How does a binder grip a surface made mostly of loops? This site on a bacterial PTS EIIA type-2 domain-containing protein mixes charged side chains, exposed backbone and small nonpolar patches, so a nanobody must satisfy several kinds of chemistry at once.

Target sequence: MKFREIFKSLKVVLDIEASSKDDAIRKLVDYLPVEKTKKELLYNAIMKRESLGSTGIGDGIAVPHARSLIPKDMCIVIGRLKNPIDFNSLDGKPVKLLFLIVAPPHDTKNRYLITLGKIAELSREISRDKRIFEVETEEEFVNELEKLLDKKS

Starting nanobody: QVQLVESGGGSVQAGGSLRLSCAASGSISDLKGVGWYRQAPGKQRELVAAITGDDETAYADFVKGRFTISRDNAKNTVYLQMNSLKPEDTAVYYCKAARASPYNRNRLDNYWGQGTQVTVSS

The two are predicted to dock like this:
Amino acid sequence: MKFREIFKSLKVVLDIEASSKDDAIRKLVDYLPVEKTKKELLYNAIMKRESLGSTGIGDGIAVPHARSLIPKDMCIVIGRLKNPIDFNSLDGKPVKLLFLIVAPPHDTKNRYLITLGKIAELSREISRDKRIFEVETEEEFVNELEKLLDKKS
Amino acid sequence: QVQLVESGGGSVQAGGSLRLSCAASGSISDLKGVGWYRQAPGKQRELVAAITGDDETAYADFVKGRFTISRDNAKNTVYLQMNSLKPEDTAVYYCKAARASPYNRNRLDNYWGQGTQVTVSS
């Protein structure tokens, strides 16, 4: 699966100030392309999933996610935090990079699960890429991420 | 269960140094991670520094370069060396340890110390 297929609806937000998991997820939900009145419902759905077990997948990366009828298609918000936060990740590392993903229940090509799996597969390489953490613009961030994703495909 | 005891807090003038210690009641070698957090009055608790069982470290941007986290497995202790202290560093500093949960393999159990006060006067 190519970068463009995964990230058809993508928002990147850099240097987010957040002090907790809840705070970070709430701030990222605010960037989802949905009605303002629906954002609280999406936040609650994501936090419900998170309560079953941390979506911190290791190497400073988390993938908070949920299925919901609210989005028309899969949406991704990538947040780079200014400071790492506790996410209760299984490797014990605090999180600095979040891939927040919401998708409808009717995902005919399993794009949702494939996307989660691809991010997890590449997490170590993403975490080791100094440019991911140093770039100053969203465009530079996206270009660097595309290199990493297409290099492994 | 892991018990954590912080020590080394106190009052110091700006520019001074302190070393915080977090002594664990059991072996720290099987912990997934140990971190230092701080909470100033009226603010949320925030990560300062963390160290994993593999000695990988992470620092908050505001303390990088001034503070160093380290561990001594033989003494079951994690340290935070704090140099070039500023009044803005005044807070209660908490040690936190995380261990794989025996009841849910998708979760870590967290253990917190009671905190040690650091006061930096101008």
């Amino acid at each position: 699966m190519k970068f463009r297929e995964i990230f058809k609806s993508l928002k990147v937000v850099l240097d987010i100030e957040a002090s907790s998991k809840d705070d970070a997820i709430r701030k990222l939900v605010d960037y989802l392309p949905v009605e303002k009145t629906k954002k609280e419902l999406l936040y609650n759905a994501i936090m419900k999933r998170e309560s079953l077990g941390s979506t911190g997948i290791g190497d400073g990366i988390a993938v908070p996610h949920a299925r919901s009828l609210i989005p028309k298609d899969m949406c991704i918000v990538i947040g780079r935090l200014k400071n790492p936060i506790d996410f209760n990740s299984l490797d014990g590392k605090p999180v600095k990079l979040l891939f927040l993903i919401v998708a409808p229940p009717h995902d005919t090509k399993n794009r949702y699960l494939i996307t989660l799996g691809k991010i997890a597969e590449l997490s170590r390489e993403i975490s080791r890429d100094k440019r991911i953490f140093e770039v100053e613009t969203e465009e530079e961030f996206v270009n660097e991420l595309e290199k990493l994703l297409d290099k492994k495909s | 269960q892991v018990q954590l005891v912080e020590s080394g807090g106190g009052s110091v003038q700006a520019g001074g140094s302190l070393r915080l210690s977090c002594a664990a009641s059991g072996s720290i070698s099987d912990l997934k991670g140990v971190g230092w957090y701080r909470q100033a009055p009226g603010k949320q608790r925030e990560l300062v520094a963390a160290i994993t069982g593999d000695d990988e470290t992470a620092y908050a941007d505001f303390v990088k370069g001034r503070f160093t986290i380290s561990r001594d497995n033989a003494k079951n202790t994690v340290y935070l060396q704090m140099n070039s202290l500023k009044p803005e560093d005044t807070a209660v500093y908490y040690c936190k340890a995380a261990r794989a949960s025996p009841y849910n393999r998708n979760r870590l159990d967290n253990y917190w110390g009671q905190g040690t006060q650091v006061t930096v006067s101008s």

All structures and outcomes here come from computation, not from experiment. Numbering runs sequentially along each chain and follows no antibody scheme. Every substitution is made in the binder, on the current lead, which at first is the starting nanobody.

## Candidate 1

What do R105M, R107K and L108P do to the binder's CDR3 loop?

Result: A large predicted loss. In the current lead, R105 grazes target L90, R107 hydrogen-bonds to the target S51 backbone, and L108 rests against target N88, S89 and L90 while its backbone bonds to N88. The candidate has no reliable placement. Proline may distort that backbone, but its effect is not isolated.

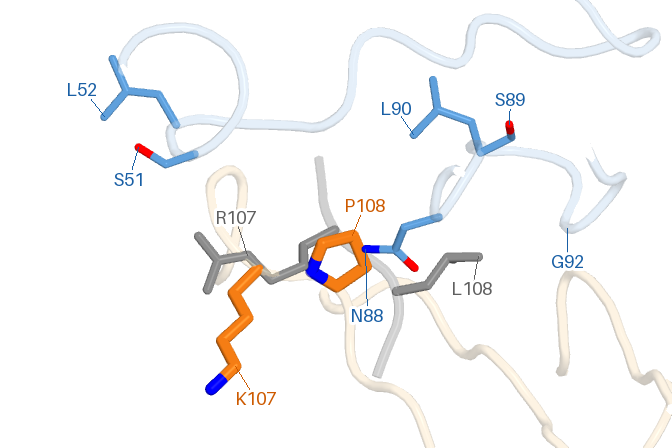
L108P and R107K near target S51, N88 and L90, with old side chains gray, new ones orange and target residues blue. These views use one predicted model apiece and draw its polar contacts as dashes; the text follows the consensus of the predictions, so the two can differ.

## Candidate 2

How does R107L fare alone?

Result: It is predicted to bind far worse, with no dependable binding geometry. Leucine's side chain cannot donate a hydrogen bond, so losing the link to target S51 is a likely cause.

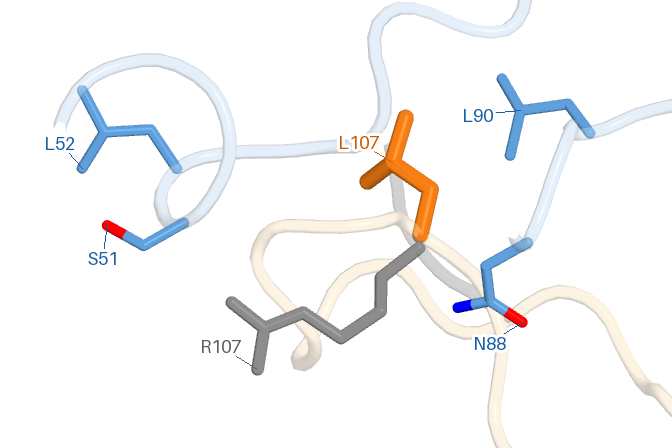
R107L overlaid on the current lead's pose, near target S51 and L52.

## Candidate 3

What follows from pairing R105K with L108G?

Result: Predicted binding falls sharply, and the new contacts are uncertain. Lysine preserves the charge, while glycine removes the side chain lying against target N88 to L90 and may loosen CDR3. Either substitution could contribute.

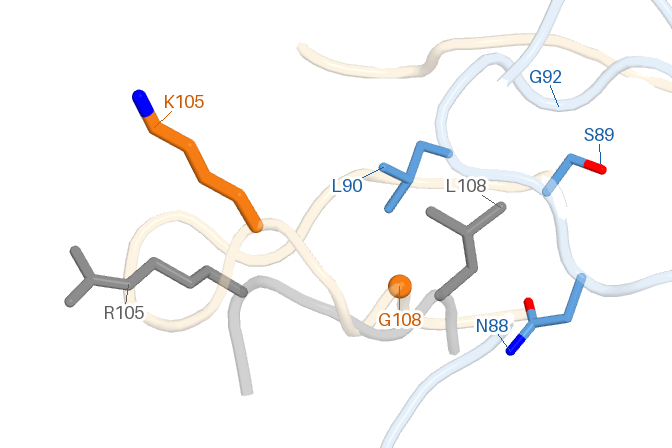
L108G and R105K beside target N88, S89 and L90.

## Candidate 4

What about G33R in CDR1, with T52D and A58M in CDR2?

Result: The trio is predicted to bind much worse. G33 lies near target G92, T52 against target K93, and A58 against target P94. Larger side chains might crowd this loop, but no trustworthy structure shows it.

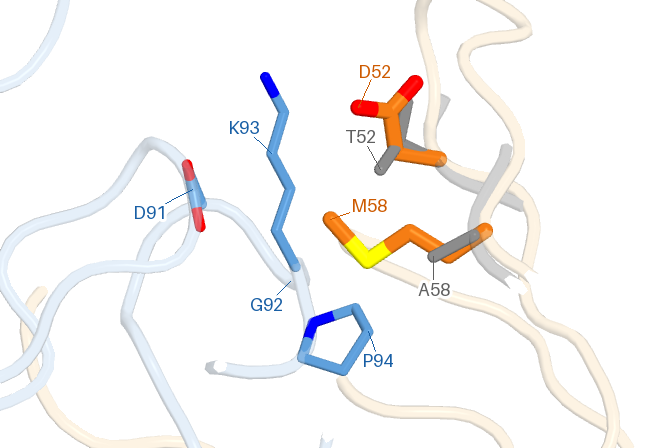
A58M and T52D overlaid on the current lead's pose, near target K93 and P94.

## Candidate 5

How does an aromatic ring, R107F, suit CDR3?

Result: The predicted loss is large, and the binder's position is unresolved. Like leucine, phenylalanine has no side-chain donor for the target S51 backbone, which supports a polar role here.

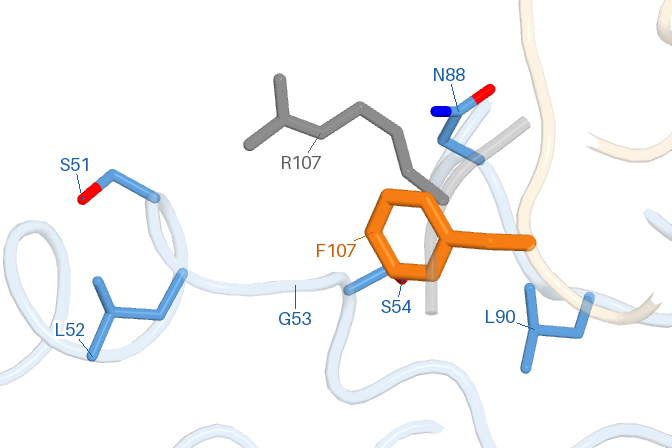
R107F overlaid on the current lead's pose, near target S51 to S54.

## Candidate 6

What happens with Y59S in CDR2 and L108T in CDR3?

Result: This pair is predicted to bind far worse and finds no clear orientation. Y59 only skims target P84, whereas L108 is closely engaged. Shorter, polar threonine may cover target L90 poorly, though the two effects cannot be separated.

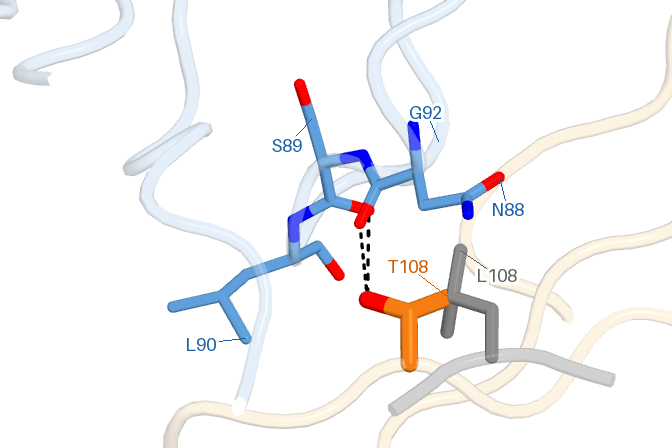
L108T beside target N88, S89 and L90.

## Candidate 7

Where do K32M in CDR1 and A58D in CDR2 take the design?

Result: To a large predicted loss, without a reliable complex. Methionine removes a positive charge near target L90, D91 and G92, and aspartate puts a negative one where alanine meets nonpolar target P94. Both could be costly.

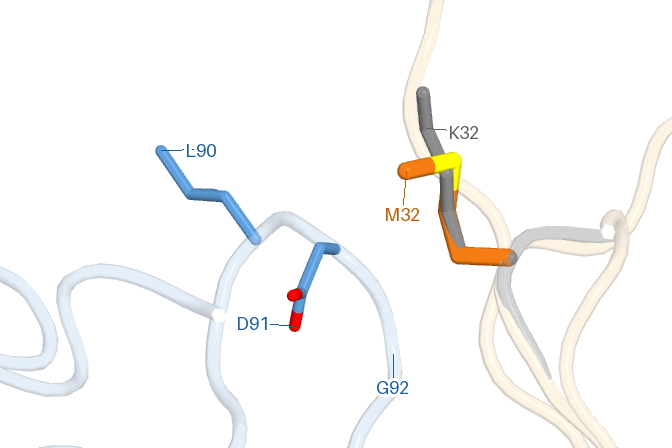
K32M overlaid on the current lead's pose, near target L90, D91 and G92.

## Candidate 8

What does G33V do by itself?

Result: It is predicted to bind worse. Glycine just reaches target G92, and the valine variant cannot be placed with confidence. A branched, nonpolar side chain may fit poorly beside that backbone.

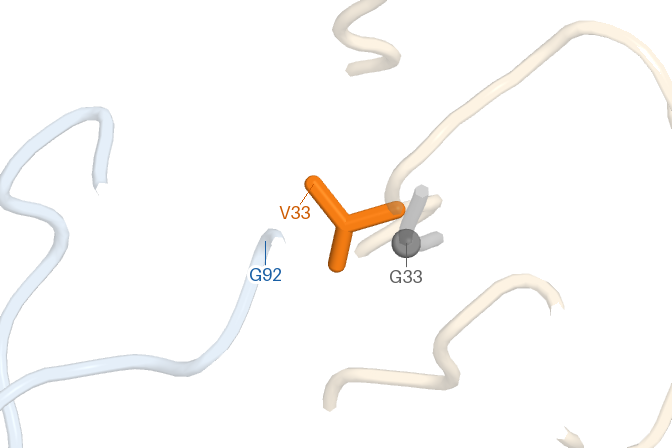
G33V next to target G92.

## Candidate 9

What is the effect of reversing a charge with R105D?

Result: A large predicted loss, with no settled binding mode. The faint contact between R105 and target L90 does not explain it. Altered electrostatics or CDR3 shape might.

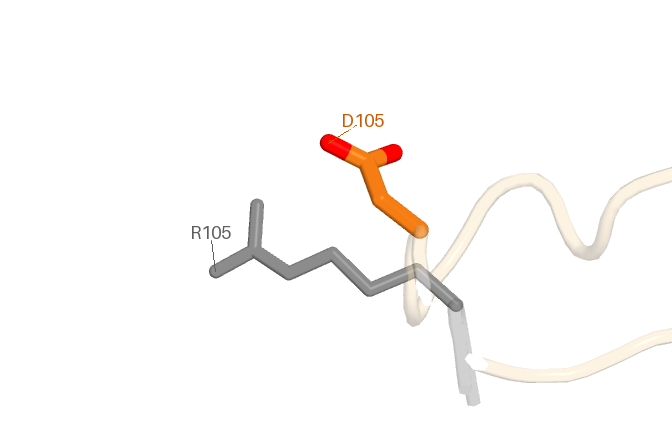
R105D, with no target residue close enough to draw.

## Candidate 10

How do Y59F in CDR2 and N106L in CDR3 perform together?

Result: They are predicted to bind much worse, leaving the interface undefined. Each removes a polar group, but Y59 merely brushes target P84, as N106 does target G53, S54 and L90. These light contacts offer little explanation.

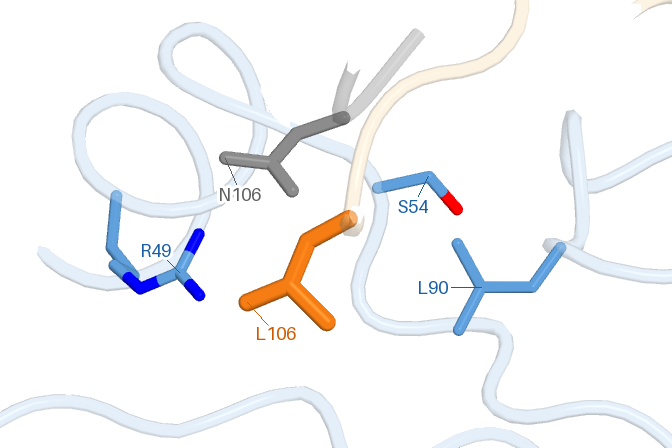
N106L near target R49, S54 and L90.

## Candidate 11

What comes of Y103V and N106R, both in CDR3?

Result: A predicted gain, and this becomes the current lead. Position 103 makes no lasting contact before or after, and R106 only grazes target G53 and L90. The contacts do not reveal why the pair helps or which substitution matters.

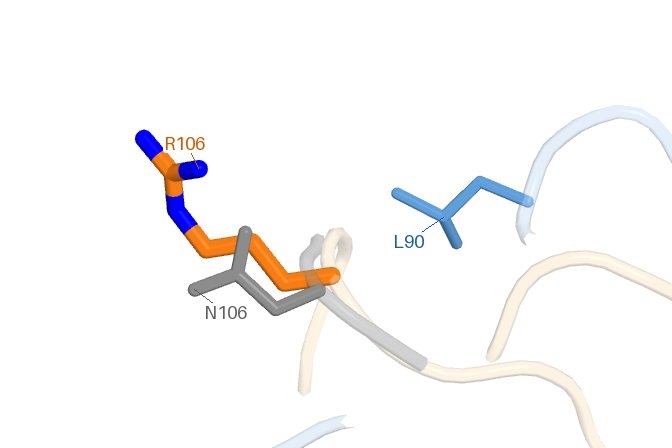
N106R near target L90.

## Candidate 12

How does CDR3 respond to K96S with L108P?

Result: The candidate is predicted to bind far worse and has no dependable placement. Serine cannot keep K96's salt bridge to target D86, and proline may disturb L108's backbone bond to target N88. Two anchors are probably compromised at once.

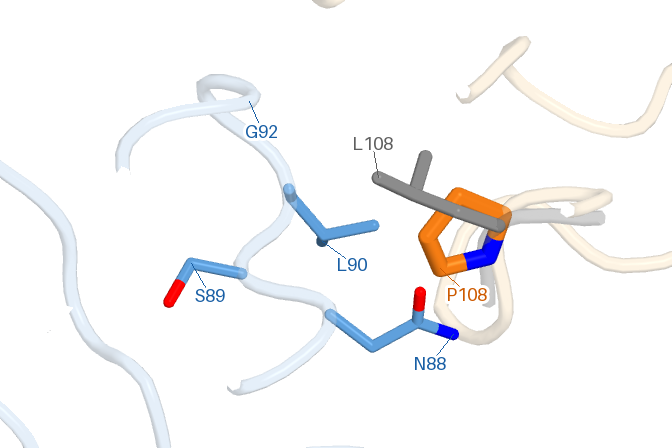
L108P overlaid on the current lead's pose, near target N88, S89 and L90.

## Candidate 13

What about G33S in CDR1, with G53S and E56D in CDR2?

Result: This combination is predicted to bind better, and all three join the current lead. Where glycine hardly reaches, S33 nestles against target G92 and hydrogen-bonds to its backbone. The shorter D56 retains glutamate's packing and salt bridge with target K93, while binder position 53 still makes no steady contact. The new bond is a plausible cause, though not an isolated one.

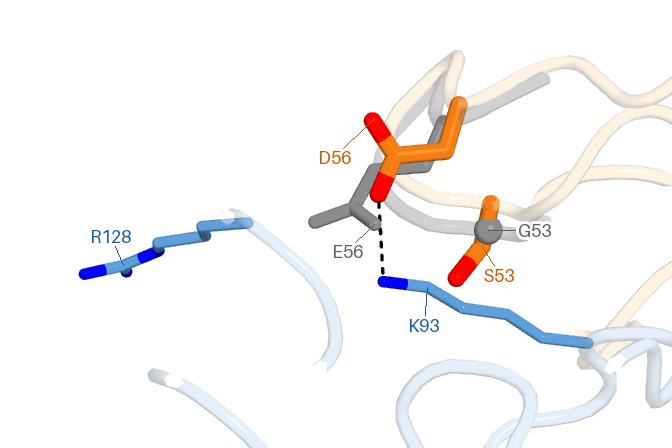
E56D and G53S, with target K93 and R128.

## Candidate 14

What do R105W and L108Q bring to CDR3?

Result: A steep predicted loss, with no credible docked structure. Tryptophan replaces the charge near target L90 with bulk, and glutamine brings a polar amide where leucine meets that same nonpolar residue. Either may be responsible.

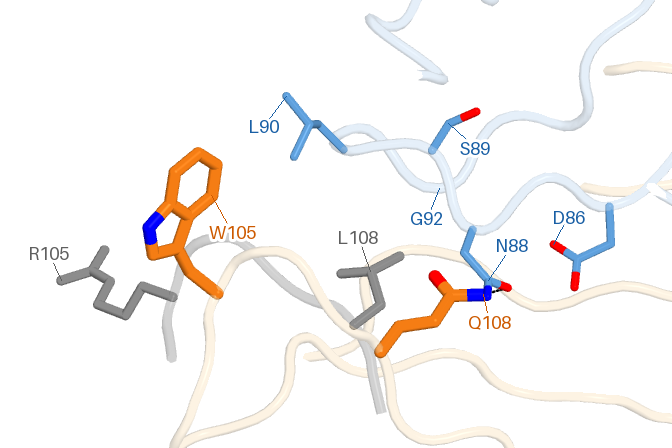
L108Q and R105W near target D86, N88 and L90.

## Candidate 15

How do K32R, A50Y and R105S, one in each CDR, add up?

Result: Together they are predicted to bind worse. R32 turns a glancing contact into a hydrogen bond with the target L90 backbone, Y50 reaches target K93 as well as P94, and position 105 still skims target L90. Framework Q44 also gains packing against target S19. However, binder Y37 and A58 lose theirs against target D86 and P94, respectively. Perhaps the bulky tyrosine shifts the binder.

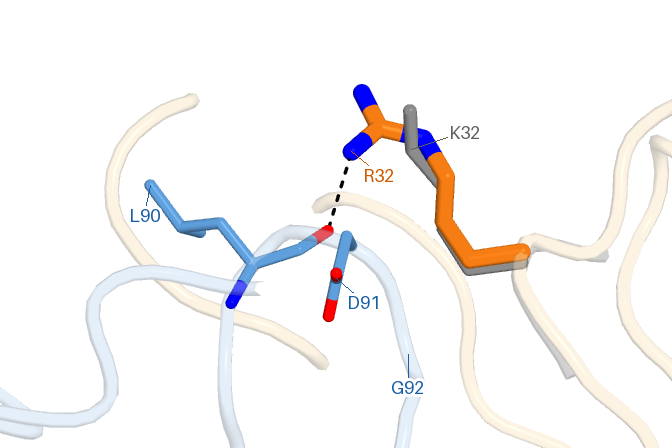
K32R beside target L90, D91 and G92.

## Candidate 16

What does Y59F do alone?

Result: Predicted binding is essentially unchanged, and the current lead keeps tyrosine. Either ring just brushes target P84, so the hydroxyl seems dispensable. This points to N106L as the trouble in candidate 10, although the surrounding design differs.

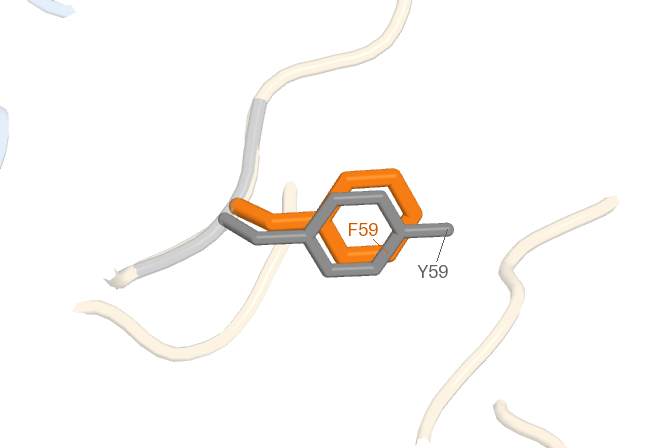
Y59F, with no target residue close enough to draw.

## Candidate 17

How does A58T suit CDR2?

Result: It is predicted to bind better and is carried forward. Alanine meets only target P94, whereas threonine lies against both P84 and P94. A slightly larger, uncharged side chain appears to fill the space by the two proline rings.

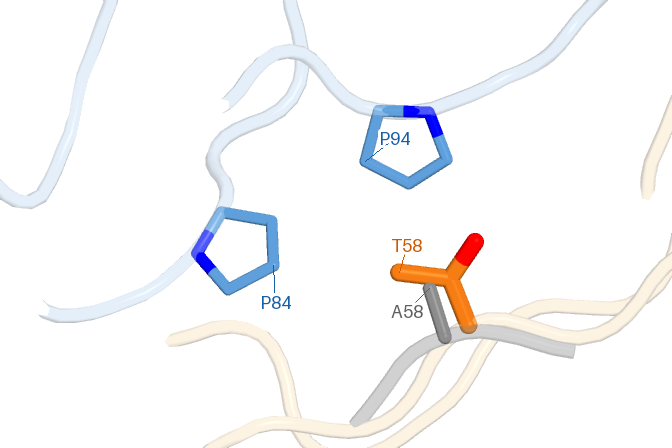
A58T with target P84 and P94.

## Candidate 18

What follows from T52K in CDR2, with R107Q and N110I in CDR3?

Result: A large predicted loss, and the new contacts cannot be assigned. In the current lead, T52 only lightly meets target D91 to K93, but R107 and N110 hydrogen-bond to target S51 and N88, respectively. Glutamine may be too short for the first bond, and isoleucine's side chain cannot make the second.

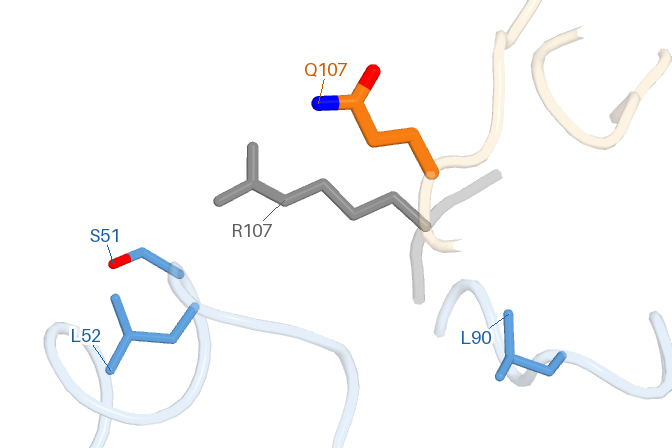
R107Q overlaid on the current lead's pose, near target S51, L52 and L90.

## What the target wants

The best design is candidate 17, which carries G33S, G53S, E56D, A58T, Y103V and N106R. It has a confidently modelled interface and is predicted to bind far better than the start.

Final sequence: QVQLVESGGGSVQAGGSLRLSCAASGSISDLKSVGWYRQAPGKQRELVAAITSDDDTTYADFVKGRFTISRDNAKNTVYLQMNSLKPEDTAVYYCKAARASPVNRRRLDNYWGQGTQVTVSS

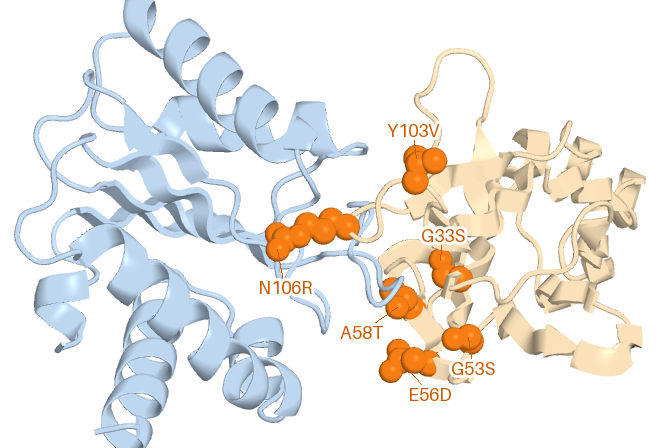
The final complex, with the target pale blue, the binder pale orange and side chains that differ from the start as orange spheres.

The predictions favor preserving the binder's CDR3 anchors: positive K96 for target D86, arginine at 107 for the target S51 backbone, leucine at 108 against target N88 and L90, and polar N110 for target N88. The framework supports them, with Y37 on target D86, L47 on the two target prolines, and Q44 and D61 bonding to target S19 and N83.

Around these anchors, the predictions favor compact side chains: serine at 33 for the target G92 backbone, an acid at 56 for target K93, and threonine at 58 for target P84 and P94. Only A58T shows a predicted gain in isolation.

They disfavor nonpolar replacements at binder position 107, aspartate at 105 and valine at 33. Replacing L108, adding bulk at 50, or putting a long or charged side chain at 58 also looks unfavorable, though that evidence comes only from combined substitutions.